# Designing a nanobody against a bacterial protein tyrosine phosphatase

The target is a bacterial protein tyrosine phosphatase.

Target sequence: MESLFIMHPFDILNLDNGARLIFTPCPGTKEASLQASLKTLQAAGADAVVTMMPDAELSEFKADSLPAECAALGLAWFQLPVEDDCAPEAPFAAAFANHKADLLARLAAGQTLAIHCRGGSGRTGLMAAILLLEAGYAPTQVKSLVQGLRPKALTLAPHVHYLNTHYSFAG

Starting nanobody, numbered sequentially along the chain: EVQLVESGGGLVQAGGSLRLSCAASGSSIINKIMGWYRQAPGKQRVVVASILNPGLIEYSNSVKGRFTISRDNAKNTVYLQMNSLKPEDTAVYYCWLRYNYDRDYWGQGTQVTVSS

Modelled complex:
Amino acid sequence: MESLFIMHPFDILNLDNGARLIFTPCPGTKEASLQASLKTLQAAGADAVVTMMPDAELSEFKADSLPAECAALGLAWFQLPVEDDCAPEAPFAAAFANHKADLLARLAAGQTLAIHCRGGSGRTGLMAAILLLEAGYAPTQVKSLVQGLRPKALTLAPHVHYLNTHYSFAG
Amino acid sequence: EVQLVESGGGLVQAGGSLRLSCAASGSSIINKIMGWYRQAPGKQRVVVASILNPGLIEYSNSVKGRFTISRDNAKNTVYLQMNSLKPEDTAVYYCWLRYNYDRDYWGQGTQVTVSS
């Protein structure tokens, strides 16, 4: 049987300064291998990969090699772990404190960040929203941009609560 | 609503050539993964070729060197140039677009029949 050789899916959010956010499911969890998935994201223009999955979840979906595979392709790798269906908690806060300045500098420089969780919608949209809010985008604009690509993003109660608390997202 | 419309199929003698076209509407194809699948009688639909951009193109082993996928972003159209056709290439060819990471769009298909 000929292999189903289908490129890893993604969607691109274009920002005003030419920077981009790529929304994508976990590399290697669709039809393409992890390596082929990362090559697709690189061909789409990614400079860095931002992983929202904790280590245990990466192991569950056989994506433990993500940091090494990113390094092999010259892609920067960042992990900002959020448990599925949960608000960001202490592990996210610690990771974001360490990586926020770099991520925002990359966006200001016009780079492309590929953001993924398991499915590429809920936690991915949450991370995109956080980065846009940190970059100074208005909450209504952020909601429109993110939900334009992922209509169900920014609707989960724990995520909405987090955004309202930390960024006054609803006002 | 994304719509894909294939054209260019038909009957051709072995060794001949055909060019399939797939016109997309309802979405720009820029930065979208697109491709072609085919389904032979009594068989499963299988990938033939896919393209993101000229730097990332994939072919099934059975068509490498004979088929060429290309895209014209200005016309919002993807092409499949099929050369050195063989009877085993006889199938319904479907245009395909990977939209949201978990949603694909398909055309209605165009029949290609290669007679010996």
């Amino acid at each position: 049987m000929e292999s189903l050789f289908i490129m890893h899916p993604f969607d691109i959010l274009n920002l005003d300064n030419g920077a981009r956010l790529i929304f994508t499911p976990c590399p290697g969890t669709k039809e393409a291998s992890l390596q082929a998935s990362l090559k697709t994201l690189q061909a789409a223009g990614a400079d860095a990969v931002v992983t929202m999955m904790p280590d245990a979840e990466l192991s569950e979906f056989k994506a433990d090699s993500l940091p090494a595979e990113c390094a092999a392709l010259g892609l920067a790798w960042f992990q900002l772990p959020v448990e599925d269906d949960c608000a960001p908690e202490a592990p996210f806060a610690a990771a974001f404190a360490n990586h926020k300045a770099d991520l925002l500098a990359r966006l200001a420089a016009g780079q492309t960040l590929a953001i993924h969780c398991r499915g590429g919608s809920g936690r991915t949209g949450l991370m995109a929203a956080i980065l846009l809010l940190e970059a100074g985008y208005a909450p209504t604009q952020v909601k429109s941009l993110v939900q334009g690509l992922r209509p169900k993003a920014l609707t989960l109660a724990p995520h909405v609560h987090y955004l309202n608390t930390h960024y006054s997202f609803a006002g | 609503e994304v719509q894909l419309v294939e054209s260019g199929g038909g009957l051709v003698q072995a060794g001949g050539s055909l060019r399939l076209s797939c016109a997309a509407s309802g979405s720009s194809i820029i930065n979208k993964i697109m491709g072609w699948y085919r389904q032979a009688p009594g068989k499963q639909r299988v990938v033939v070729a896919s393209i993101l951009n000229p730097g990332l193109i994939e072919y099934s082993n059975s068509v490498k060197g004979r088929f060429t996928i290309s895209r014209d972003n200005a016309k919002n159209t993807v092409y499949l140039q099929m050369n050195s056709l063989k009877p085993e290439d006889t199938a319904v060819y479907y245009c395909w677009l990977r939209y949201n990471y978990d949603r694909d769009y398909w055309g209605q298909g165009t029949q290609v029949t290669v007679s010996s």

All structures and outcomes here are computed predictions, plausible but untested by experiment.

## The loops facing target residues 6 to 10

The first variant makes the change Arg98→Pro in the binder's CDR3. Arg98 rests against the target's Ile6 and Pro9, hydrogen bonds to the backbone of its Met7 and forms a salt bridge with its Glu31. Predicted affinity decreases sharply, and the starting sequence remains the working design. No reliable binding pose emerges. Proline can supply neither the charge nor the side-chain hydrogen bond, and its ring may also distort the loop.

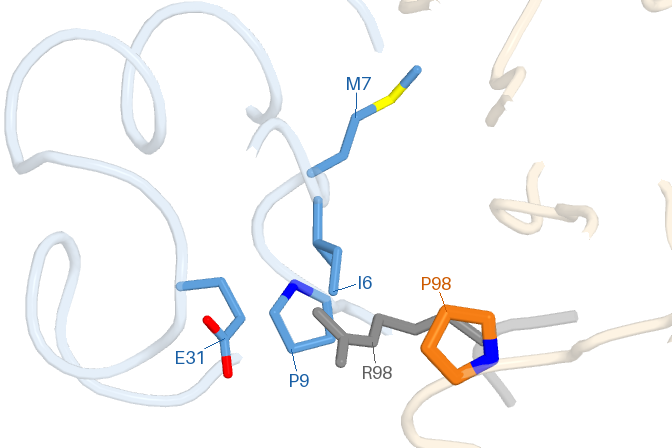
Arg98→Pro beside target Ile6, Met7, Pro9 and Glu31, with the old side chain in gray, the new one in orange and target residues in blue. In every panel, a dashed line is a polar contact in that particular model; the discussion ignores those that don't recur across predictions.

In CDR1, Ile33→Thr replaces a side chain that lies against the target's Met7 and Phe10. The result is a large decrease in predicted affinity, with the binder's placement left uncertain. Threonine keeps isoleucine's branching but is smaller and carries a hydroxyl, so it probably covers these two nonpolar residues poorly.

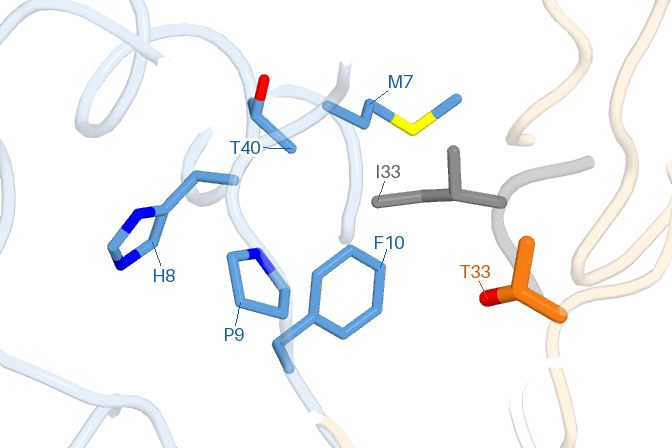
Ile33→Thr with target Met7, His8, Pro9, Phe10 and Thr40.

Leu56→Phe alters a CDR2 residue that touches target Met7, along with Thr40 and Ala43 on a target helix. Predicted affinity increases, and this variant becomes the working design. Phe56 keeps all three partners and also reaches the target's Lys39, although binder Val47 loses contact with target Leu4. The broad ring likely covers more of the helix than leucine can.

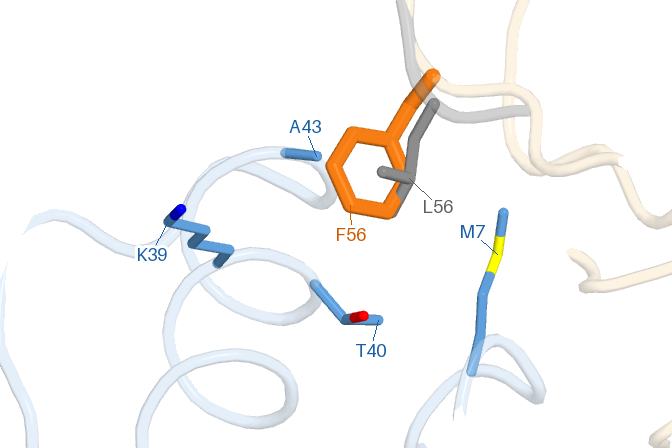
Leu56→Phe with target Met7, Lys39, Thr40 and Ala43.

Ile33→Asn returns to the binder isoleucine that meets target Met7 and Phe10. Predicted affinity decreases steeply, so Ile33 stays. There is no dependable pose to inspect, but an amide is costly to bury without hydrogen-bond partners, and these two target side chains offer little to satisfy it.

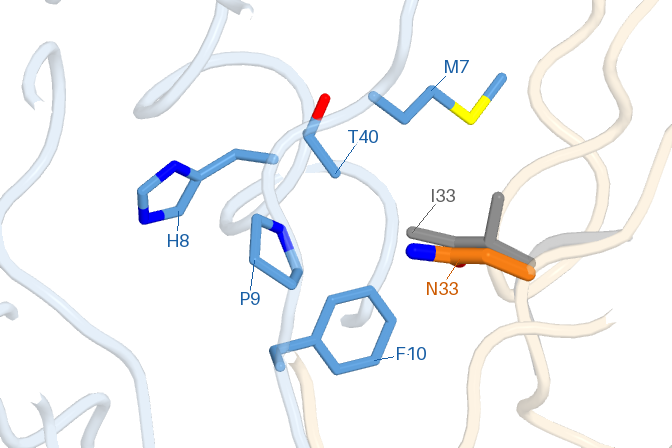
Ile33→Asn, overlaid on the earlier design's pose, with target Met7, His8, Pro9, Phe10 and Thr40.

## CDR3 and the target's glycine-rich loop

Tyr101→Arg exchanges an aromatic side chain in CDR3 for a long, positive one. In the working design, the tyrosine contacts the target's Pro9, Pro25, Gly119 and Arg150. The change increases predicted affinity and is carried forward.

Arg101 gives up Pro9 but retains the other three contacts. It also hydrogen bonds to the backbone of target Gly119 and makes a backbone hydrogen bond with target Asp11. These bonds seem to outweigh the cost of placing a positive charge near the target's Arg150, so a nearby like charge need not rule out a change.

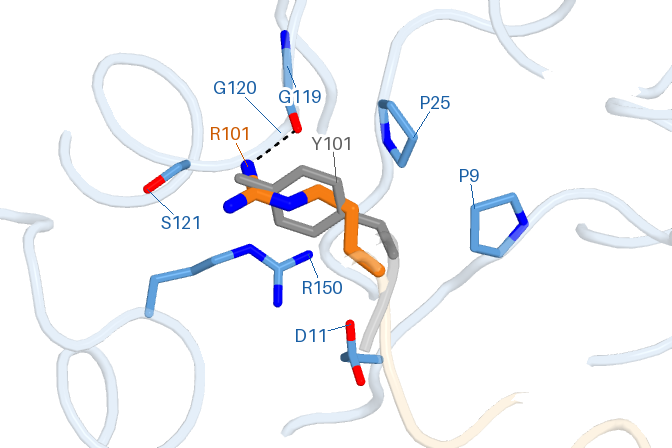
Tyr101→Arg with target Pro9, Asp11, Pro25, Gly119 to Ser121 and Arg150.

## CDR2 and the surface around target Met7

Leu52→Val shortens a CDR2 side chain that sits against target Phe10 and the helix residues Ala43 and Ala44. Predicted affinity decreases greatly, and the binder no longer has a well-defined position. Alanines project very little from a helix, so the binder probably needs leucine's reach to touch them and Phe10 together.

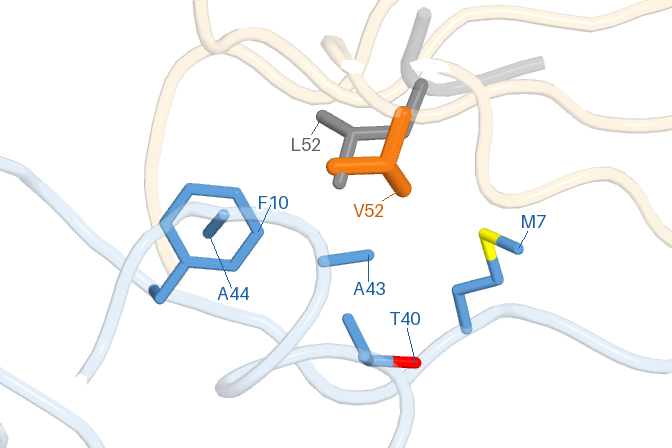
Leu52→Val with target Met7, Phe10, Thr40, Ala43 and Ala44.

The next variant combines Gly55→Ala and Tyr59→Glu in CDR2, where neither original residue has a consistent target contact. Together they increase predicted affinity, and both enter the working design. Ala55 still has no steady partner, and Glu59 only grazes target Phe5. The contacts do not explain the gain, and it cannot be assigned to either change alone.

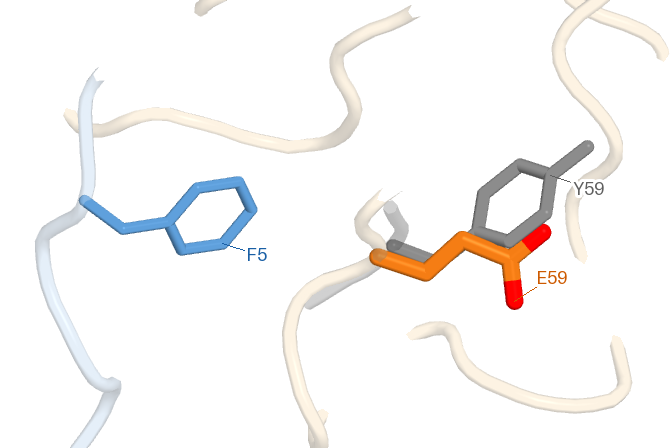
Tyr59→Glu with target Phe5.

Arg98→Lys keeps the positive charge of the CDR3 residue that pairs with target Glu31, touches Pro9 and hydrogen bonds to the Met7 backbone. A large decrease in predicted affinity follows, with no trustworthy pose. Charge alone is apparently insufficient. Taken with the proline result, this suggests that the site depends on arginine's length and its flat guanidinium group, which can donate hydrogen bonds in several directions.

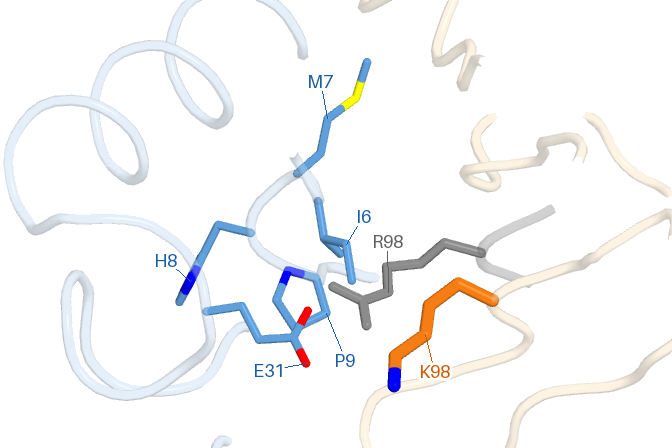
Arg98→Lys with target Ile6, Met7, His8, Pro9 and Glu31.

Phe56→Ile puts a branched aliphatic side chain in place of the CDR2 ring that covers target Met7, Lys39, Thr40 and Ala43. Predicted affinity decreases sharply, and the complex cannot be modelled with confidence. Since leucine, an isomer of isoleucine, supports a pose here, shape is a likely cause: isoleucine branches right next to the backbone and may fit badly against the helix.

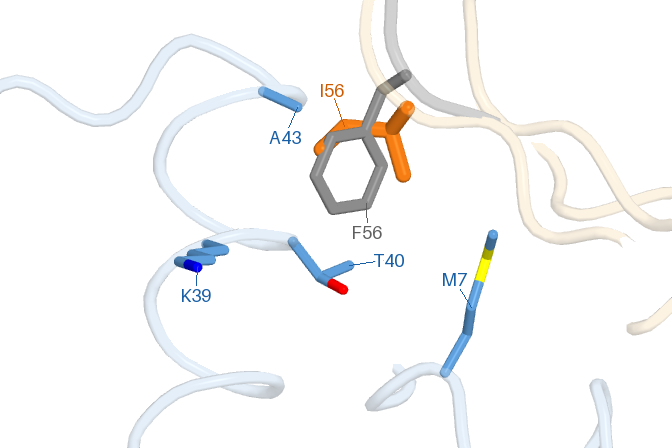
Phe56→Ile with target Met7, Lys39, Thr40 and Ala43.

Ser50→Met and Glu58→Phe come together in CDR2. Ser50 only brushes the target's Phe5 and Met7, while Glu58 lies against both. For this pair, predicted affinity decreases greatly, and neither change is kept. No clear binding arrangement remains. Two larger side chains may crowd the same patch despite its nonpolar character, though either one could be responsible.

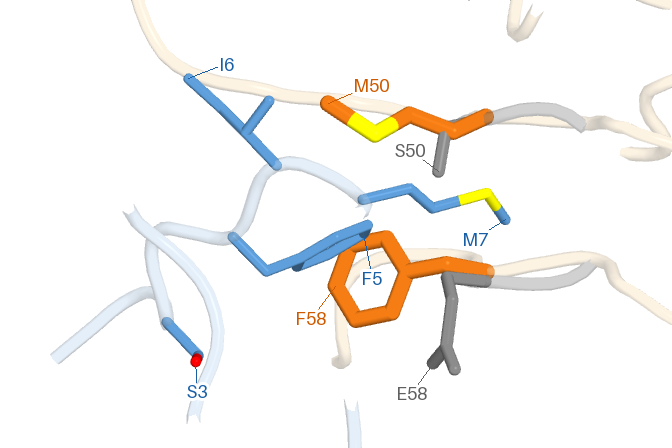
Ser50→Met and Glu58→Phe, overlaid on the earlier design's pose, with target Ser3, Phe5, Ile6 and Met7.

## The side chains beside target Phe10

Ile33→Leu moves a branch in the CDR1 side chain that contacts target Met7 and Phe10, preserving its size and hydrophobicity. Predicted affinity decreases by a wide margin, leaving no convincing pose. Polarity therefore cannot be the whole explanation for the threonine and asparagine results. What all three replacements lack is isoleucine's particular nonpolar shape, which this spot appears to need.

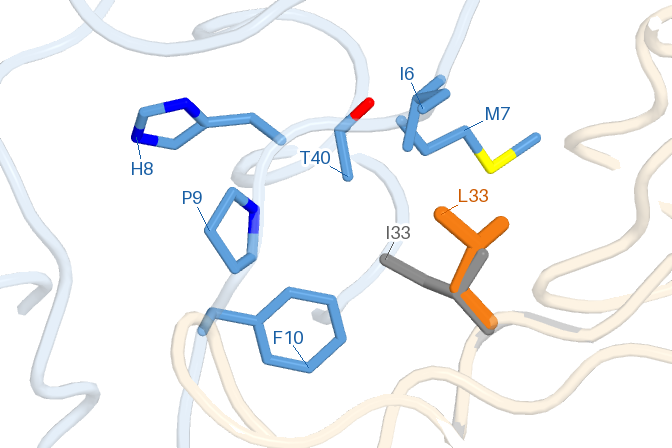
Ile33→Leu, overlaid on the earlier design's pose, with target Ile6 to Phe10 and Thr40.

Leu52→Phe enlarges the CDR2 residue lying against target Phe10, Ala43 and Ala44. The variant shows a steep decrease in predicted affinity and has no reliable placement on the target. With the smaller valine and the larger phenylalanine both disfavored, the space seems closely matched to leucine.

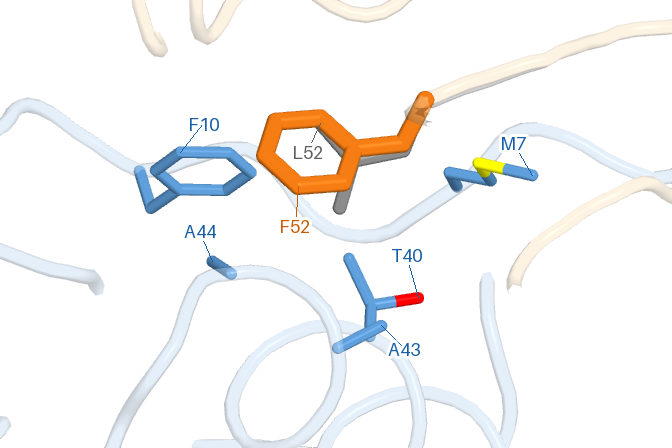
Leu52→Phe, overlaid on the earlier design's pose, with target Met7, Phe10, Thr40, Ala43 and Ala44.

## The target's strands and helix

Tyr99→His changes a CDR3 residue that makes only glancing contact with target Asp11. Predicted affinity decreases, so the tyrosine stays. His99 has no consistent partner on the target. Elsewhere, binder Leu52 gains a contact with target Met7, while binder Arg101 loses its backbone hydrogen bond to Asp11. Tyr99 may thus contribute indirectly, by holding CDR3 in shape.

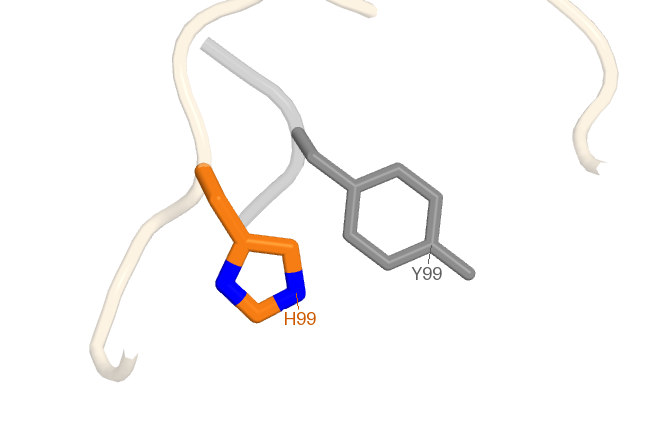
Tyr99→His, with no target residue near enough to be drawn.

Phe56→Val places a small side chain where the binder's ring spans target Met7, Lys39, Thr40 and Ala43. This brings a large decrease in predicted affinity and an uncertain pose. Valine branches next to the backbone as isoleucine does, and is shorter still. The series suggests that position 56 needs its bulk farther out, where leucine supplies some and phenylalanine more.

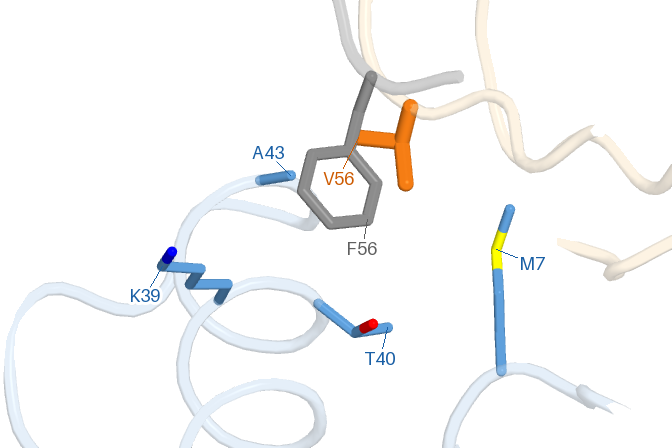
Phe56→Val with target Met7, Lys39, Thr40 and Ala43.

Asn31→Glu adds a negative charge to CDR1, at a residue that leans on Ile12 in a target strand. Predicted affinity increases, and the working design takes up the change. The binder's new Glu31 keeps the Ile12 contact and forms a salt bridge with target Arg20. The gain likely comes from adding a charge pair without sacrificing existing packing.

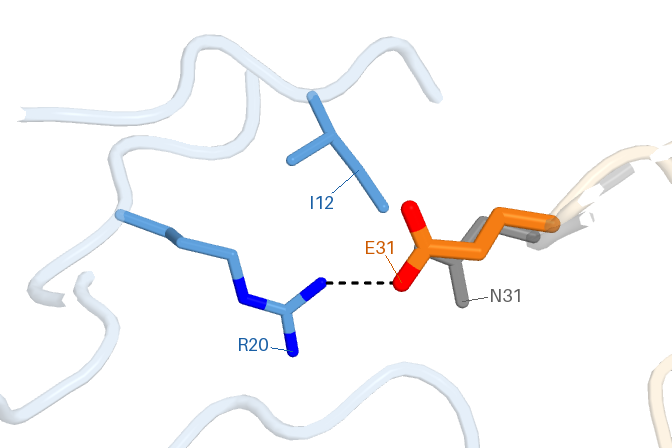
Asn31→Glu with target Ile12 and Arg20.

## The target's N-terminal loop

Ile33→Leu is now made in the working design that carries Glu31, where Ile33 still contacts target Met7 and Phe10. Predicted affinity again decreases sharply, and no pose can be trusted. The added salt bridge nearby does not appear to relax the shape requirement at position 33.

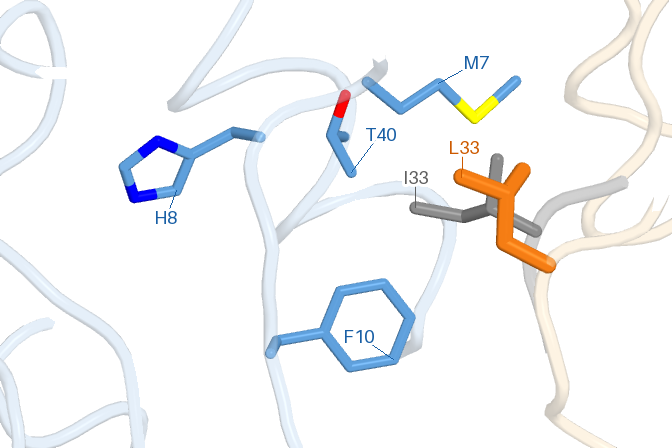
Ile33→Leu with target Met7, His8, Phe10 and Thr40.

Trp96→Glu replaces a large CDR3 ring that rests on target Ile6 with an acidic side chain. There is a decrease in predicted affinity, and Trp96 is retained. Glu96 makes no lasting target contact, and the binder shifts. Its Val47 now meets Ile6, but its Arg101 loses contact with target Pro25 and the hydrogen bonds to Asp11 and Gly119. Tryptophan probably both covers Ile6 and helps set the binder's orientation.

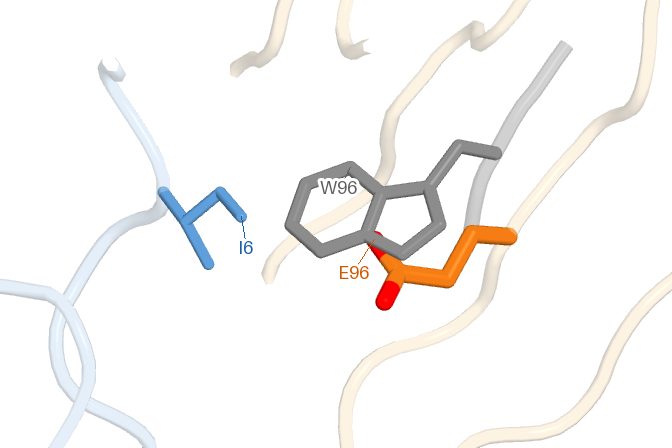
Trp96→Glu with target Ile6.

## The interface as a whole

The best design overall carries Asn31→Glu, Gly55→Ala, Leu56→Phe, Tyr59→Glu and Tyr101→Arg. Its predicted affinity is far higher than that of the starting nanobody, and its interface is modelled with confidence.

Final sequence: EVQLVESGGGLVQAGGSLRLSCAASGSSIIEKIMGWYRQAPGKQRVVVASILNPAFIEESNSVKGRFTISRDNAKNTVYLQMNSLKPEDTAVYYCWLRYNRDRDYWGQGTQVTVSS

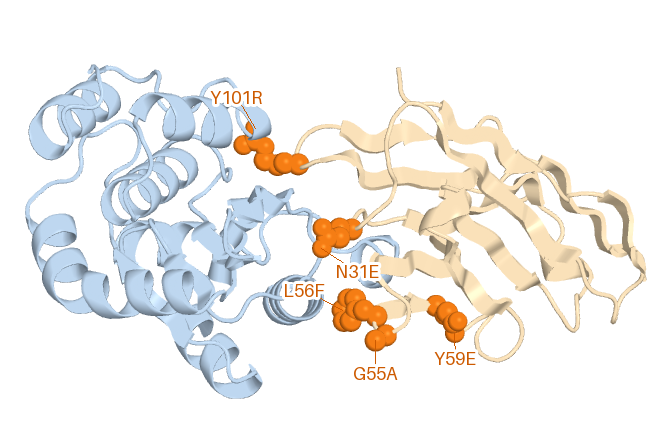
The whole final complex, with the target in pale blue, the binder in pale orange and side chains that differ from the start as orange spheres.

The predictions favor a closely fitted nonpolar surface over the target's loop from Phe5 to Phe10 and its helix from Lys39 to Ala44. On the binder, that means isoleucine at 33, leucine at 52, a phenylalanine ring at 56 and tryptophan at 96. Binder Tyr37, Val47 and Glu58 add packing along the loop, and Asn53 hydrogen bonds to the backbone of target Ala43, though none of these is varied alone.

Around this core, they favor long, charged side chains with specific partners. Binder Arg98 engages target Glu31 and the Met7 backbone, binder Arg101 hydrogen bonds with target Asp11 and Gly119, and binder Glu31 pairs with target Arg20. Tyrosine is preferred to histidine at 99 despite little direct contact, and Ala55 and Glu59 are supported only as a pair.

The predictions argue against polar replacements at 33, glutamate at 96, valine or phenylalanine at 52, branching next to the backbone at 56, proline at 98, and added bulk at 50 and 58 together. Even the conservative changes Ile33→Leu and Arg98→Lys greatly decrease predicted affinity, so this target appears to want the right side-chain shape as well as the right chemistry.